# Varying a minibinder against a four helix bundle protein

The target is a four helix bundle protein from Cyanophyceae.

Target sequence: MTFDLIRVGANCSEAKAAQSTKDFISKYEIALKEIHEFIFWIEIFIEAELVDAPKFSLLLEEANSIAKILAASIKKLKEKPS

Starting binder sequence: MDVGEFDKEEIKEFREELKKSGEDYVTALAKFLIKLKKKLMKIIKDLLVAAGKITEEDGKILEELINNSEGFWAYLIERFPKTKEKFEKELQ

Modelled complex:
């Protein structure tokens, strides 16, 4: 099963998506929850003043980018249930 | 300190592998994040105790919750109101 976020949006068109769409949504939601938790762990480090925020800024930017892609993919998949 | 294992170079390499994986991308990401999460939970707990931000008793409770990330989160977040507020805002 292919999970390229861009290819999933294009390749999981309506015709083949009925059961695999539910499976994709479930996997994407798991990944989204995990990435959001990861982001909040980093924010705890920053609030507790354990690390310099600039040292973690690149990590936060990458994690936020991944979260945006996952959220957009989930939204798109859910808008196609018809 | 194990925090250095999450530096920009490691994340960049993981992104490149995820772009190549194709249909395993989301599965690989979830596995990576789950592994990363457990490592972070141990690091956070130990550093917060060492820095006096939580008590040693809190650290013991969090260690028992290592395999229950939802419980670990619920216990820990009460001590970080700025992060708690941000997390609640994103749920809306």
């Amino acid at each position: 099963m292919t999970f390229d976020l861009i290819r999933v949006g294009a390749n999981c068109s309506e015709a083949k998506a009925a059961q695999s769409t539910k499976d994709f949504i479930s996997k994407y939601e798991i990944a989204l929850k995990e990435i959001h938790e990861f982001i909040f762990w980093i924010e705890i480090f920053i609030e507790a003043e354990l690390v310099d925020a600039p040292k973690f800024s690149l990590l936060l930017e990458e994690a936020n980018s991944i979260a945006k892609i996952l959220a957009a993919s989930i939204k798109k998949l859910k808008e196609k249930p018809s | 300190m194990d925090v250095g294992e999450f530096d920009k170079e490691e994340i960049k390499e993981f992104r490149e592998e995820l772009k190549k994986s194709g249909e395993d991308y989301v599965t690989a990401l979830a596995k990576f994040l789950i592994k990363l999460k457990k490592k972070l939970m141990k690091i956070i707990k130990d550093l917060l105790v060492a820095a006096g931000k939580i008590t040693e008793e809190d650290g013991k409770i969090l260690e028992e919750l290592i395999n229950n990330s939802e419980g670990f989160w619920a216990y820990l977040i009460e001590r970080f109101p700025k992060t708690k507020e941000k997390f609640e805002k994103e749920l809306q």

All structures and outcomes here come from computed predictions, not from measurements of binding.

## Step 1: Arg15Asn and Leu40Ile

Arg15Asn and Leu40Ile left predicted affinity about the same, so the starting binder remained the template, the running best on which each step was built. The start had no reliably modelled position on the target. In the variant, binder Ile40 in helix 2 lay against target Phe38 and Trp41, while binder Asn15 made no lasting contact.

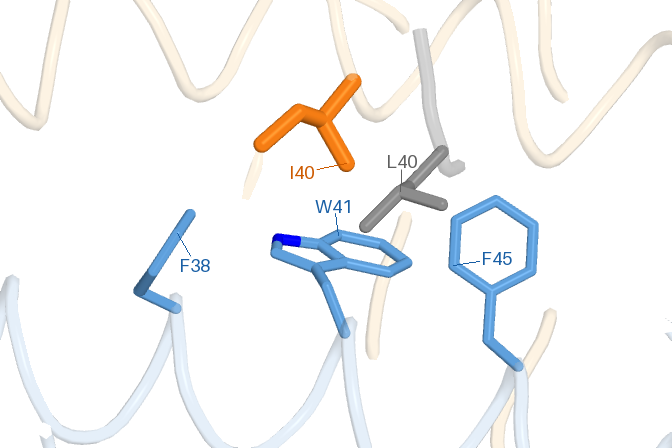
Leu40Ile near target Phe38, Trp41 and Phe45, with the old side chain gray, the new one orange and target residues blue. Each close-up shows one of several predicted models, with close polar atoms joined by dashes; the description keeps to bonds found in a majority of the models.

## Step 2: Met41Arg and Ser69Gln

Met41Arg and Ser69Gln were predicted to diminish binding and were dropped. They added a charge to binder helix 2 and a longer polar side chain to helix 4. Neither template nor variant docked convincingly, so contacts could not explain the decline.

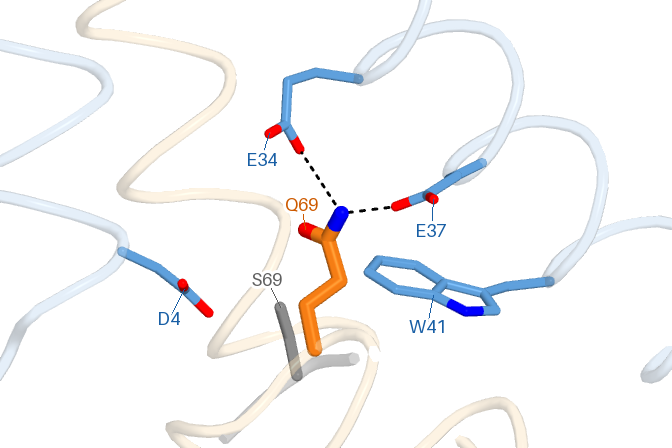
Ser69Gln near target Glu34, Glu37 and Trp41, with the old binder overlaid on the new pose.

## Step 3: Glu23Tyr and Lys53Val

With Glu23Tyr and Lys53Val, predicted affinity fell, and the template stayed. Both edits removed charges from binder loops, but the binder's placement remained too uncertain to suggest a cause.

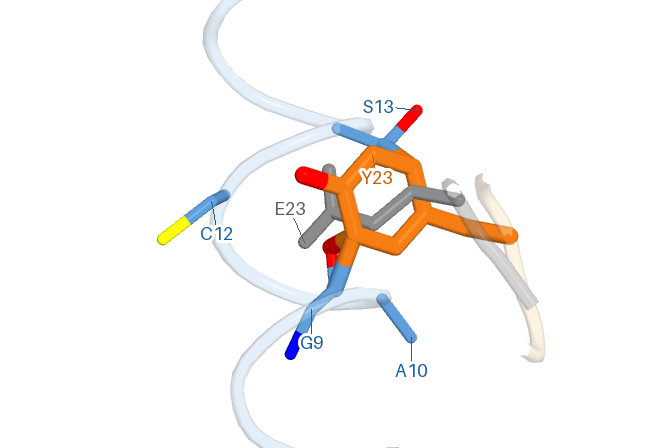
Glu23Tyr near target Ala10, Cys12 and Ser13, with the old binder superimposed on the new pose.

## Step 4: Val26Glu, Phe72Tyr and Leu76Phe

Val26Glu, Phe72Tyr and Leu76Phe were together predicted to be damaging and were set aside. Binder helix 2 gained an acid, and helix 4 a hydroxyl and an extra ring. No dependable interface emerged to interpret.

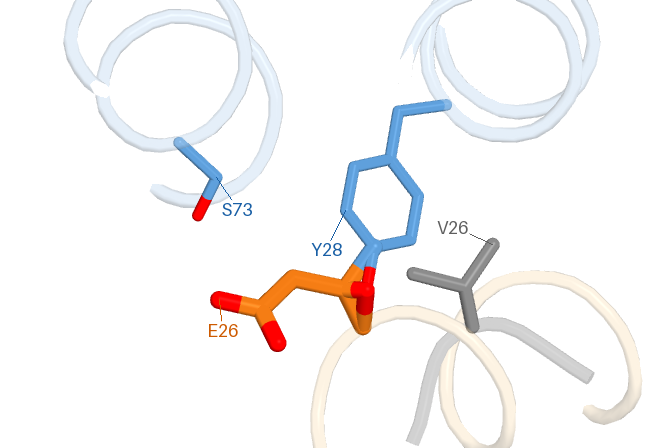
Val26Glu near target Tyr28 and Ser73, with the old binder aligned to the new pose.

## Step 5: Asp24Leu, Phe80Leu and Phe87Lys

The combination of Asp24Leu, Phe80Leu and Phe87Lys was expected to reduce affinity and was not kept. It removed a charge and a ring from binder loops and swapped a ring for a charge in helix 5. How the chains met was still unresolved.

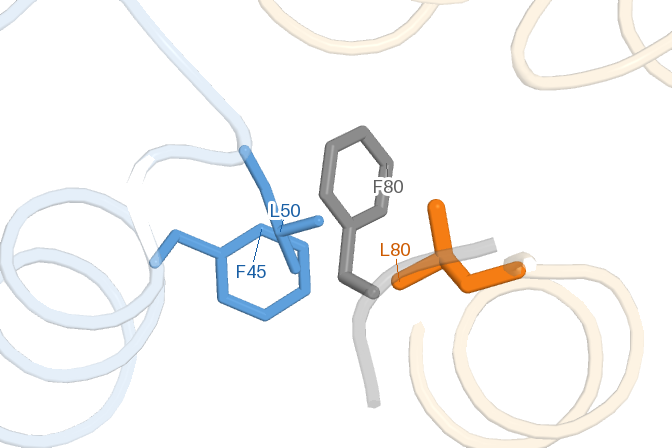
Phe80Leu near target Phe45 and Leu50, with the old binder overlaid on the new pose.

## Step 6: Glu23Ile and Lys37His

After Glu23Ile and Lys37His, predicted affinity fell, leaving the template unchanged. The binder gave up an acid in a loop and a lysine in helix 2, but without a trustworthy complex neither could be blamed.

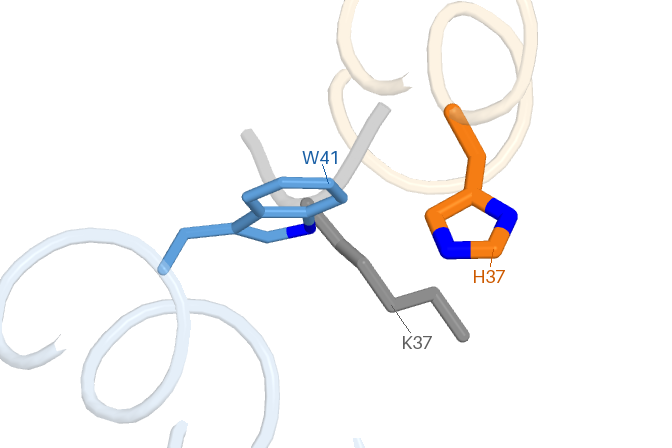
Lys37His near target Trp41, with the old binder superimposed on the new pose.

## Step 7: Asp7Ile and Trp73Tyr

Asp7Ile and Trp73Tyr were predicted to boost binding greatly, and this variant became the template. Where the start had no clear docking position, binder Ile7 in helix 1 now rested on target Phe38 and Phe45. Binder Tyr73 in helix 4 lay against target Glu37, Phe40 and Trp41, and hydrogen-bonded to that glutamate.

Burying aspartate against aromatic rings is costly, so isoleucine plausibly suited that patch better. Tyrosine may also have fitted where tryptophan was too bulky. The edits arrived together, so their contributions could not be separated.

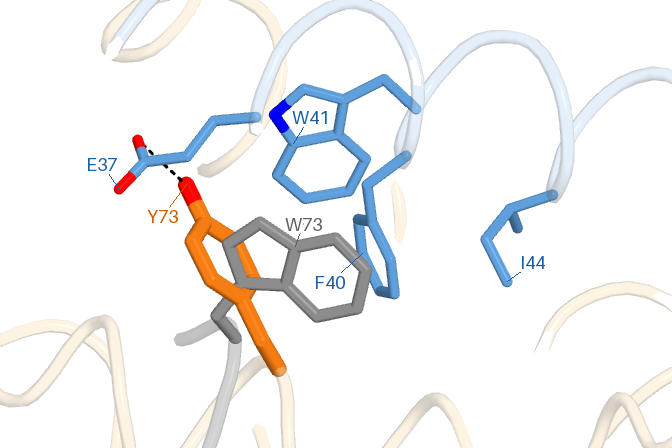
Trp73Tyr among target Glu37, Phe40, Trp41 and Ile44.

## Step 8: Asn67Gly, Thr83Val and Phe87Tyr

With Asn67Gly, Thr83Val and Phe87Tyr, the modelled interface deteriorated, and the edits were dropped. Binder Thr83 in helix 5 had hydrogen-bonded to target Glu47 and the backbone of Glu43. Valine, similar in shape but lacking a hydroxyl, kept only a contact with target Ile44. Binder Tyr87 still met target Phe40 but lost Ile39 and Glu43, while loop position 67 had no steady contact either way.

The missing hydrogen bonds offered a likely explanation, although binder Ile7 also moved off target Phe38 and Phe45.

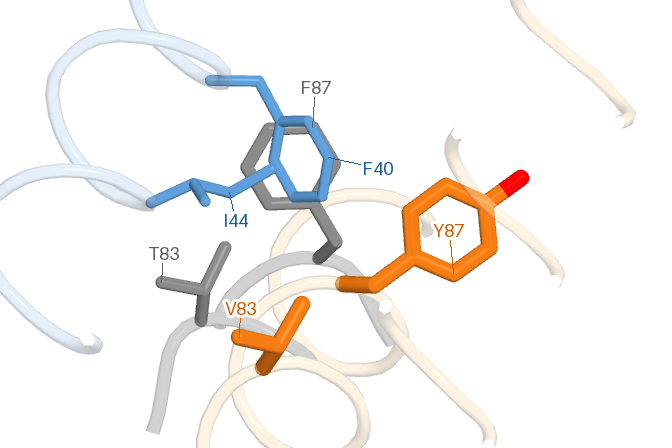
Thr83Val and Phe87Tyr near target Phe40 and Ile44, with the old binder aligned to the new pose.

## Step 9: Gly4Tyr and Lys82Asp

Gly4Tyr and Lys82Asp were predicted to be tolerated, without displacing the template. In binder helix 1, Gly4 had only grazed target Val51 and Phe56, whereas Tyr4 lay against target Phe3, Lys55 and Phe56. Binder Asp82 preserved the backbone hydrogen bond to target Glu47 but brought a negative charge close to it. Added packing and added repulsion may have cancelled.

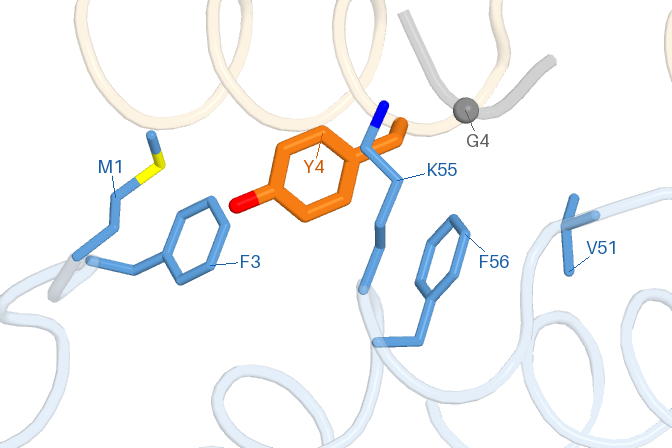
Gly4Tyr near target Phe3, Val51, Lys55 and Phe56.

## Step 10: Ile34Tyr, Phe80Ala and Pro81His

Ile34Tyr, Phe80Ala and Pro81His were expected to reduce affinity sharply and were discarded. The binder's loop residue Phe80 had covered target Ile44, Glu47 and Ala48, and alanine held none of these contacts. Binder His81 lost proline's faint touch on target Glu47, while Tyr34 still met target Glu34. Losing the ring seemed the likeliest cause, though removing proline could also have loosened the start of helix 5.

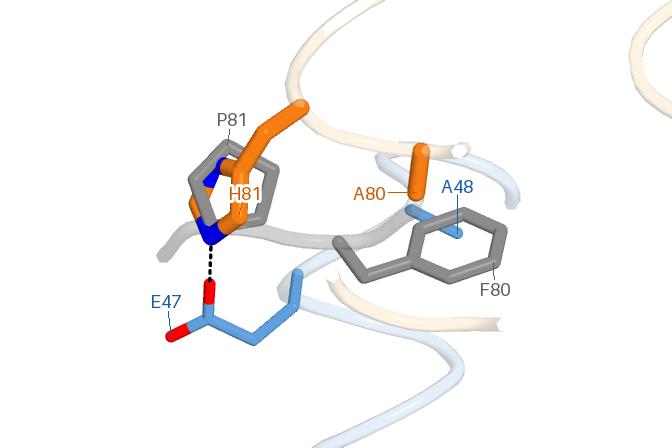
Phe80Ala and Pro81His near target Glu47 and Ala48, with the old binder overlaid on the new pose.

## Step 11: Leu33Ile and Ile44Leu

Leu33Ile and Ile44Leu, both in binder helix 2, were predicted to diminish binding and were not retained. Binder Ile33 kept the contacts with target Glu34, Ile35 and Phe38, and binder Leu44 added target Ile44 to Trp41 and Phe45, so local contacts did not explain the result. Altered branching may have shifted the binder: its Ile7 traded target Phe38 and Phe45 for Phe3 and Leu59, and its Lys53 lost a salt bridge to target Glu49.

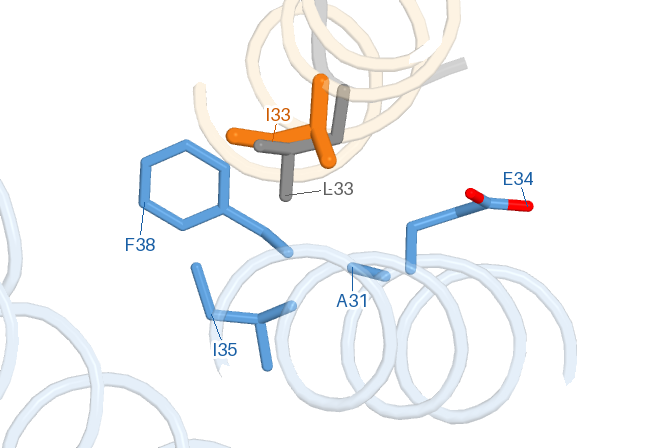
Leu33Ile beside target Ala31, Glu34, Ile35 and Phe38.

## Step 12: Gly4Tyr and Tyr73Met

With Gly4Tyr and Tyr73Met, predicted affinity rose, and both entered the template. Binder Tyr4 again replaced glycine's glancing contacts with packing against target Phe3, Lys55 and Phe56. Binder Met73 gave up the hydrogen bond but still touched target Glu37, Phe40 and Trp41, and helix 2 gained contacts with target Phe38, Ile44 and Phe45.

Tyr4 may have helped once free of the Asp82 that accompanied it in step 9, or flexible methionine may have fitted more closely. Neither edit was tested alone.

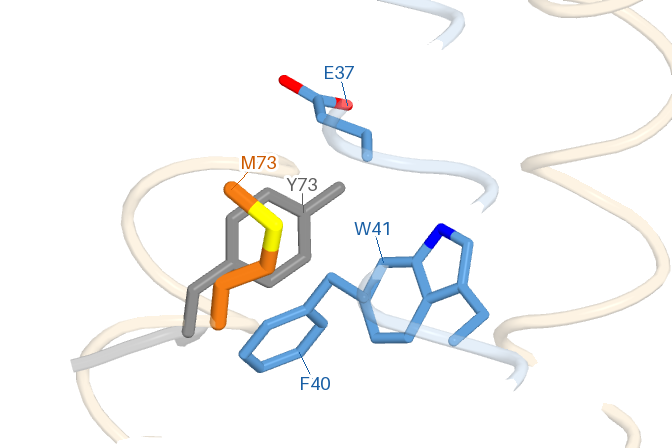
Tyr73Met beside target Glu37, Phe40 and Trp41.

## Step 13: Val3Ile, Ile77Met and Glu90Ala

Val3Ile, Ile77Met and Glu90Ala were predicted to be advantageous and were carried forward. Binder Ile3 stayed on target Phe45 and Val51, and binder Met77 on target Phe40. Position 90 went from brushing target Asn64 to brushing His36.

The clearer changes lay nearby: binder Leu76 reached target Phe40, and binder Phe87 and Leu91 reached target His36. Together, the edits may have let helices 4 and 5 settle closer.

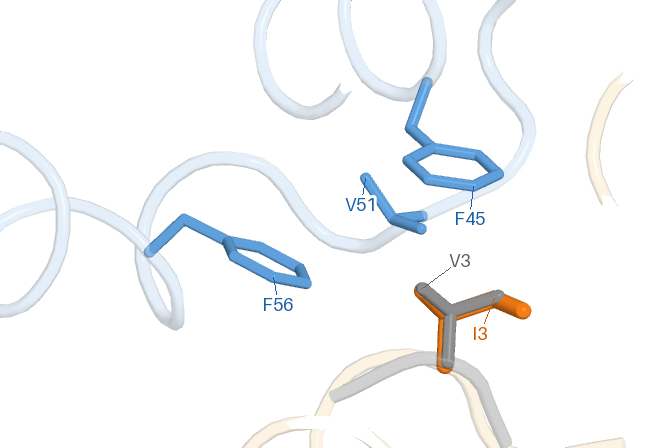
Val3Ile near target Phe45, Val51 and Phe56.

## Step 14: Val26Trp, Thr27Asp and Lys86Thr

Val26Trp, Thr27Asp and Lys86Thr left predicted affinity level, so the template stood. Binder Trp26 added target Ile66 and Ile69 to valine's partners, and binder Asp27 pressed closer to target Lys27. However, binder Thr86 lost lysine's salt bridge to target Glu43, and binder Ala30 left target Ala31. These gains and losses may have balanced.

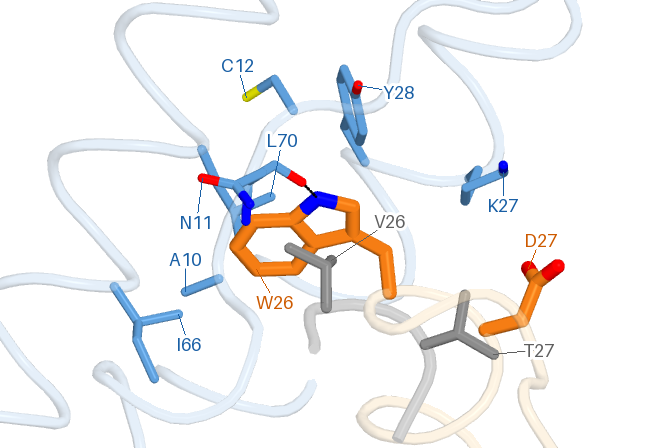
Val26Trp and Thr27Asp near target Lys27, Tyr28, Ile66 and Leu70.

## Step 15: Val26Met and Ala30Arg

Under Val26Met and Ala30Arg, the modelled interface deteriorated, and neither was kept. Binder Met26 held target Tyr28 and Leu70 but exchanged Lys27 for Val8. Binder Arg30 lay on target Ile30 instead of Ala31, and the salt bridge from binder Asp24 to target Lys27 vanished. Since position 26 had accommodated tryptophan, a long, charged arginine in alanine's small space was the likelier problem.

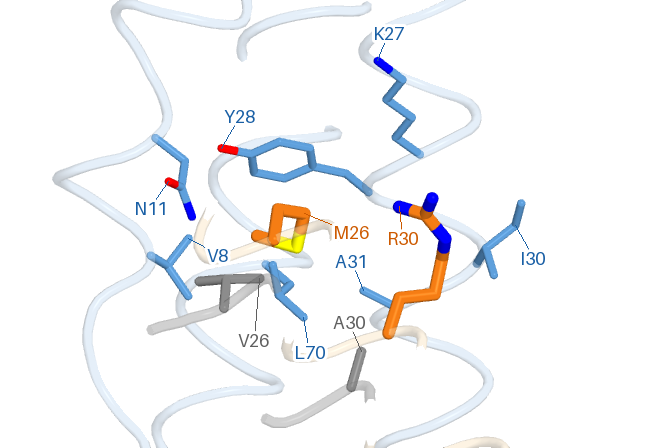
Val26Met and Ala30Arg near target Val8, Tyr28, Ile30, Ala31 and Leu70.

## Step 16: Thr27Ser and Ala90Leu

Thr27Ser and Ala90Leu were predicted to be neutral and were not adopted. Binder position 27 still only skimmed target Lys27. Binder Leu90 turned a light touch on target His36 into packing against His36 and Ile39, but extra contact at this edge apparently mattered little.

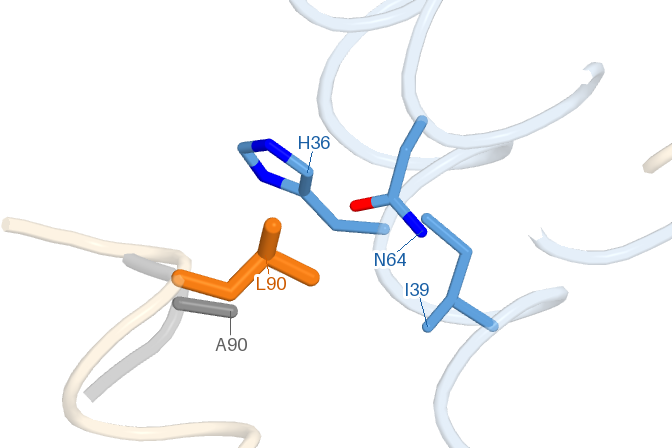
Ala90Leu near target His36, Ile39 and Asn64.

## Step 17: Ile7Val, Lys53Arg and Thr83Ser

With Ile7Val, Lys53Arg and Thr83Ser, predicted affinity held steady, as did the template. Binder Val7 still met target Phe38. Binder Arg53 kept the hydrogen bond to the backbone of target Ala48 but lost the salt bridge to Glu49. Binder Ser83 preserved threonine's hydrogen bonds and also bonded to the backbone of target Ile44. Set beside valine in step 8, this suggested that the hydroxyl mattered more than the methyl group.

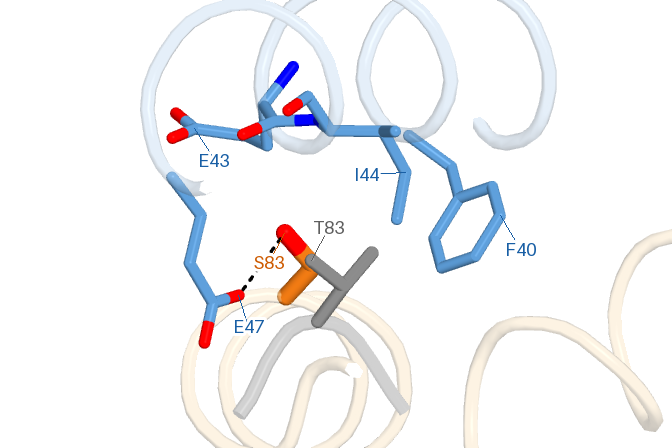
Thr83Ser among target Phe40, Glu43, Ile44 and Glu47.

## Step 18: Ile3Val, Lys38Pro and Ile44Leu

Ile3Val, Lys38Pro and Ile44Leu were predicted to be tolerated but were not carried forward. Binder Val3 retained target Phe45 and Val51, and binder Leu44 retained target Ile44 and Phe45. Binder position 38 had no stable contact before or after, though proline within a helix remains a folding risk. The tolerance of Leu44 here hinted that the decline in step 11 involved Leu33Ile.

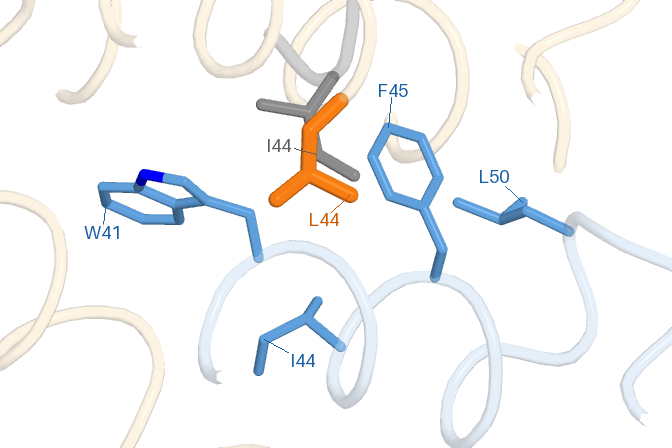
Binder Ile44Leu near target Trp41, Ile44, Phe45 and Leu50.

## The resulting design

The best design overall came from step 13, with predicted binding far better than the start's. It carried Val3Ile, Gly4Tyr, Asp7Ile, Trp73Met, Ile77Met and Glu90Ala, and its interface was modelled with confidence.

Final binder sequence: MDIYEFIKEEIKEFREELKKSGEDYVTALAKFLIKLKKKLMKIIKDLLVAAGKITEEDGKILEELINNSEGFMAYLMERFPKTKEKFEKALQ

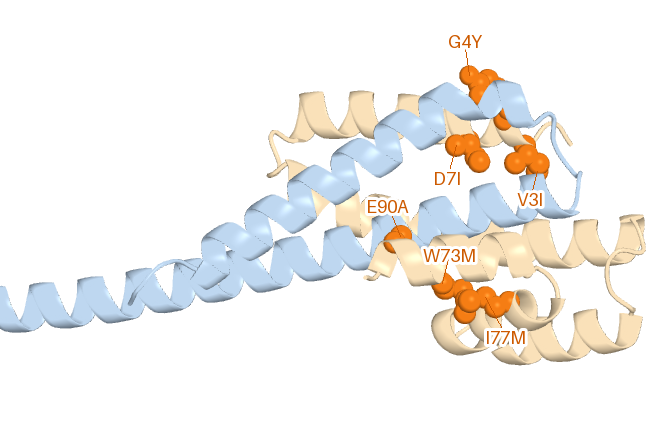
The final complex, with the target pale blue, the binder pale orange and side chains that differ from the start as orange spheres.

## What this target wants from a binder

The predictions favor hydrophobic cover for target Phe38, Phe40, Trp41, Ile44 and Phe45. On the binder, that means isoleucine or valine at 3 and 7, methionine at 73 and 77, and a nonpolar helix 2 face including Leu33, Leu40 and Ile44. Aromatic rings at binder positions 4, 80 and 87 extend the cover.

Around that core, they favor a small hydroxyl side chain at binder position 83, bonding to target Glu47 and the backbone of Glu43. Binder Lys37, Lys53 and Lys86 paired with target glutamates, though the bridges from 53 and 86 could each be lost without a net predicted cost.

Because edits came in groups, the cautions are inferences. On the binder, the predictions argue against an acid at 7 or 82, a bulky charged residue at 30, shrinking Phe80 and removing the hydroxyl at 83. Variants with larger side chains at edge positions 26 and 90 could make more contact, but showed no gain in predicted affinity.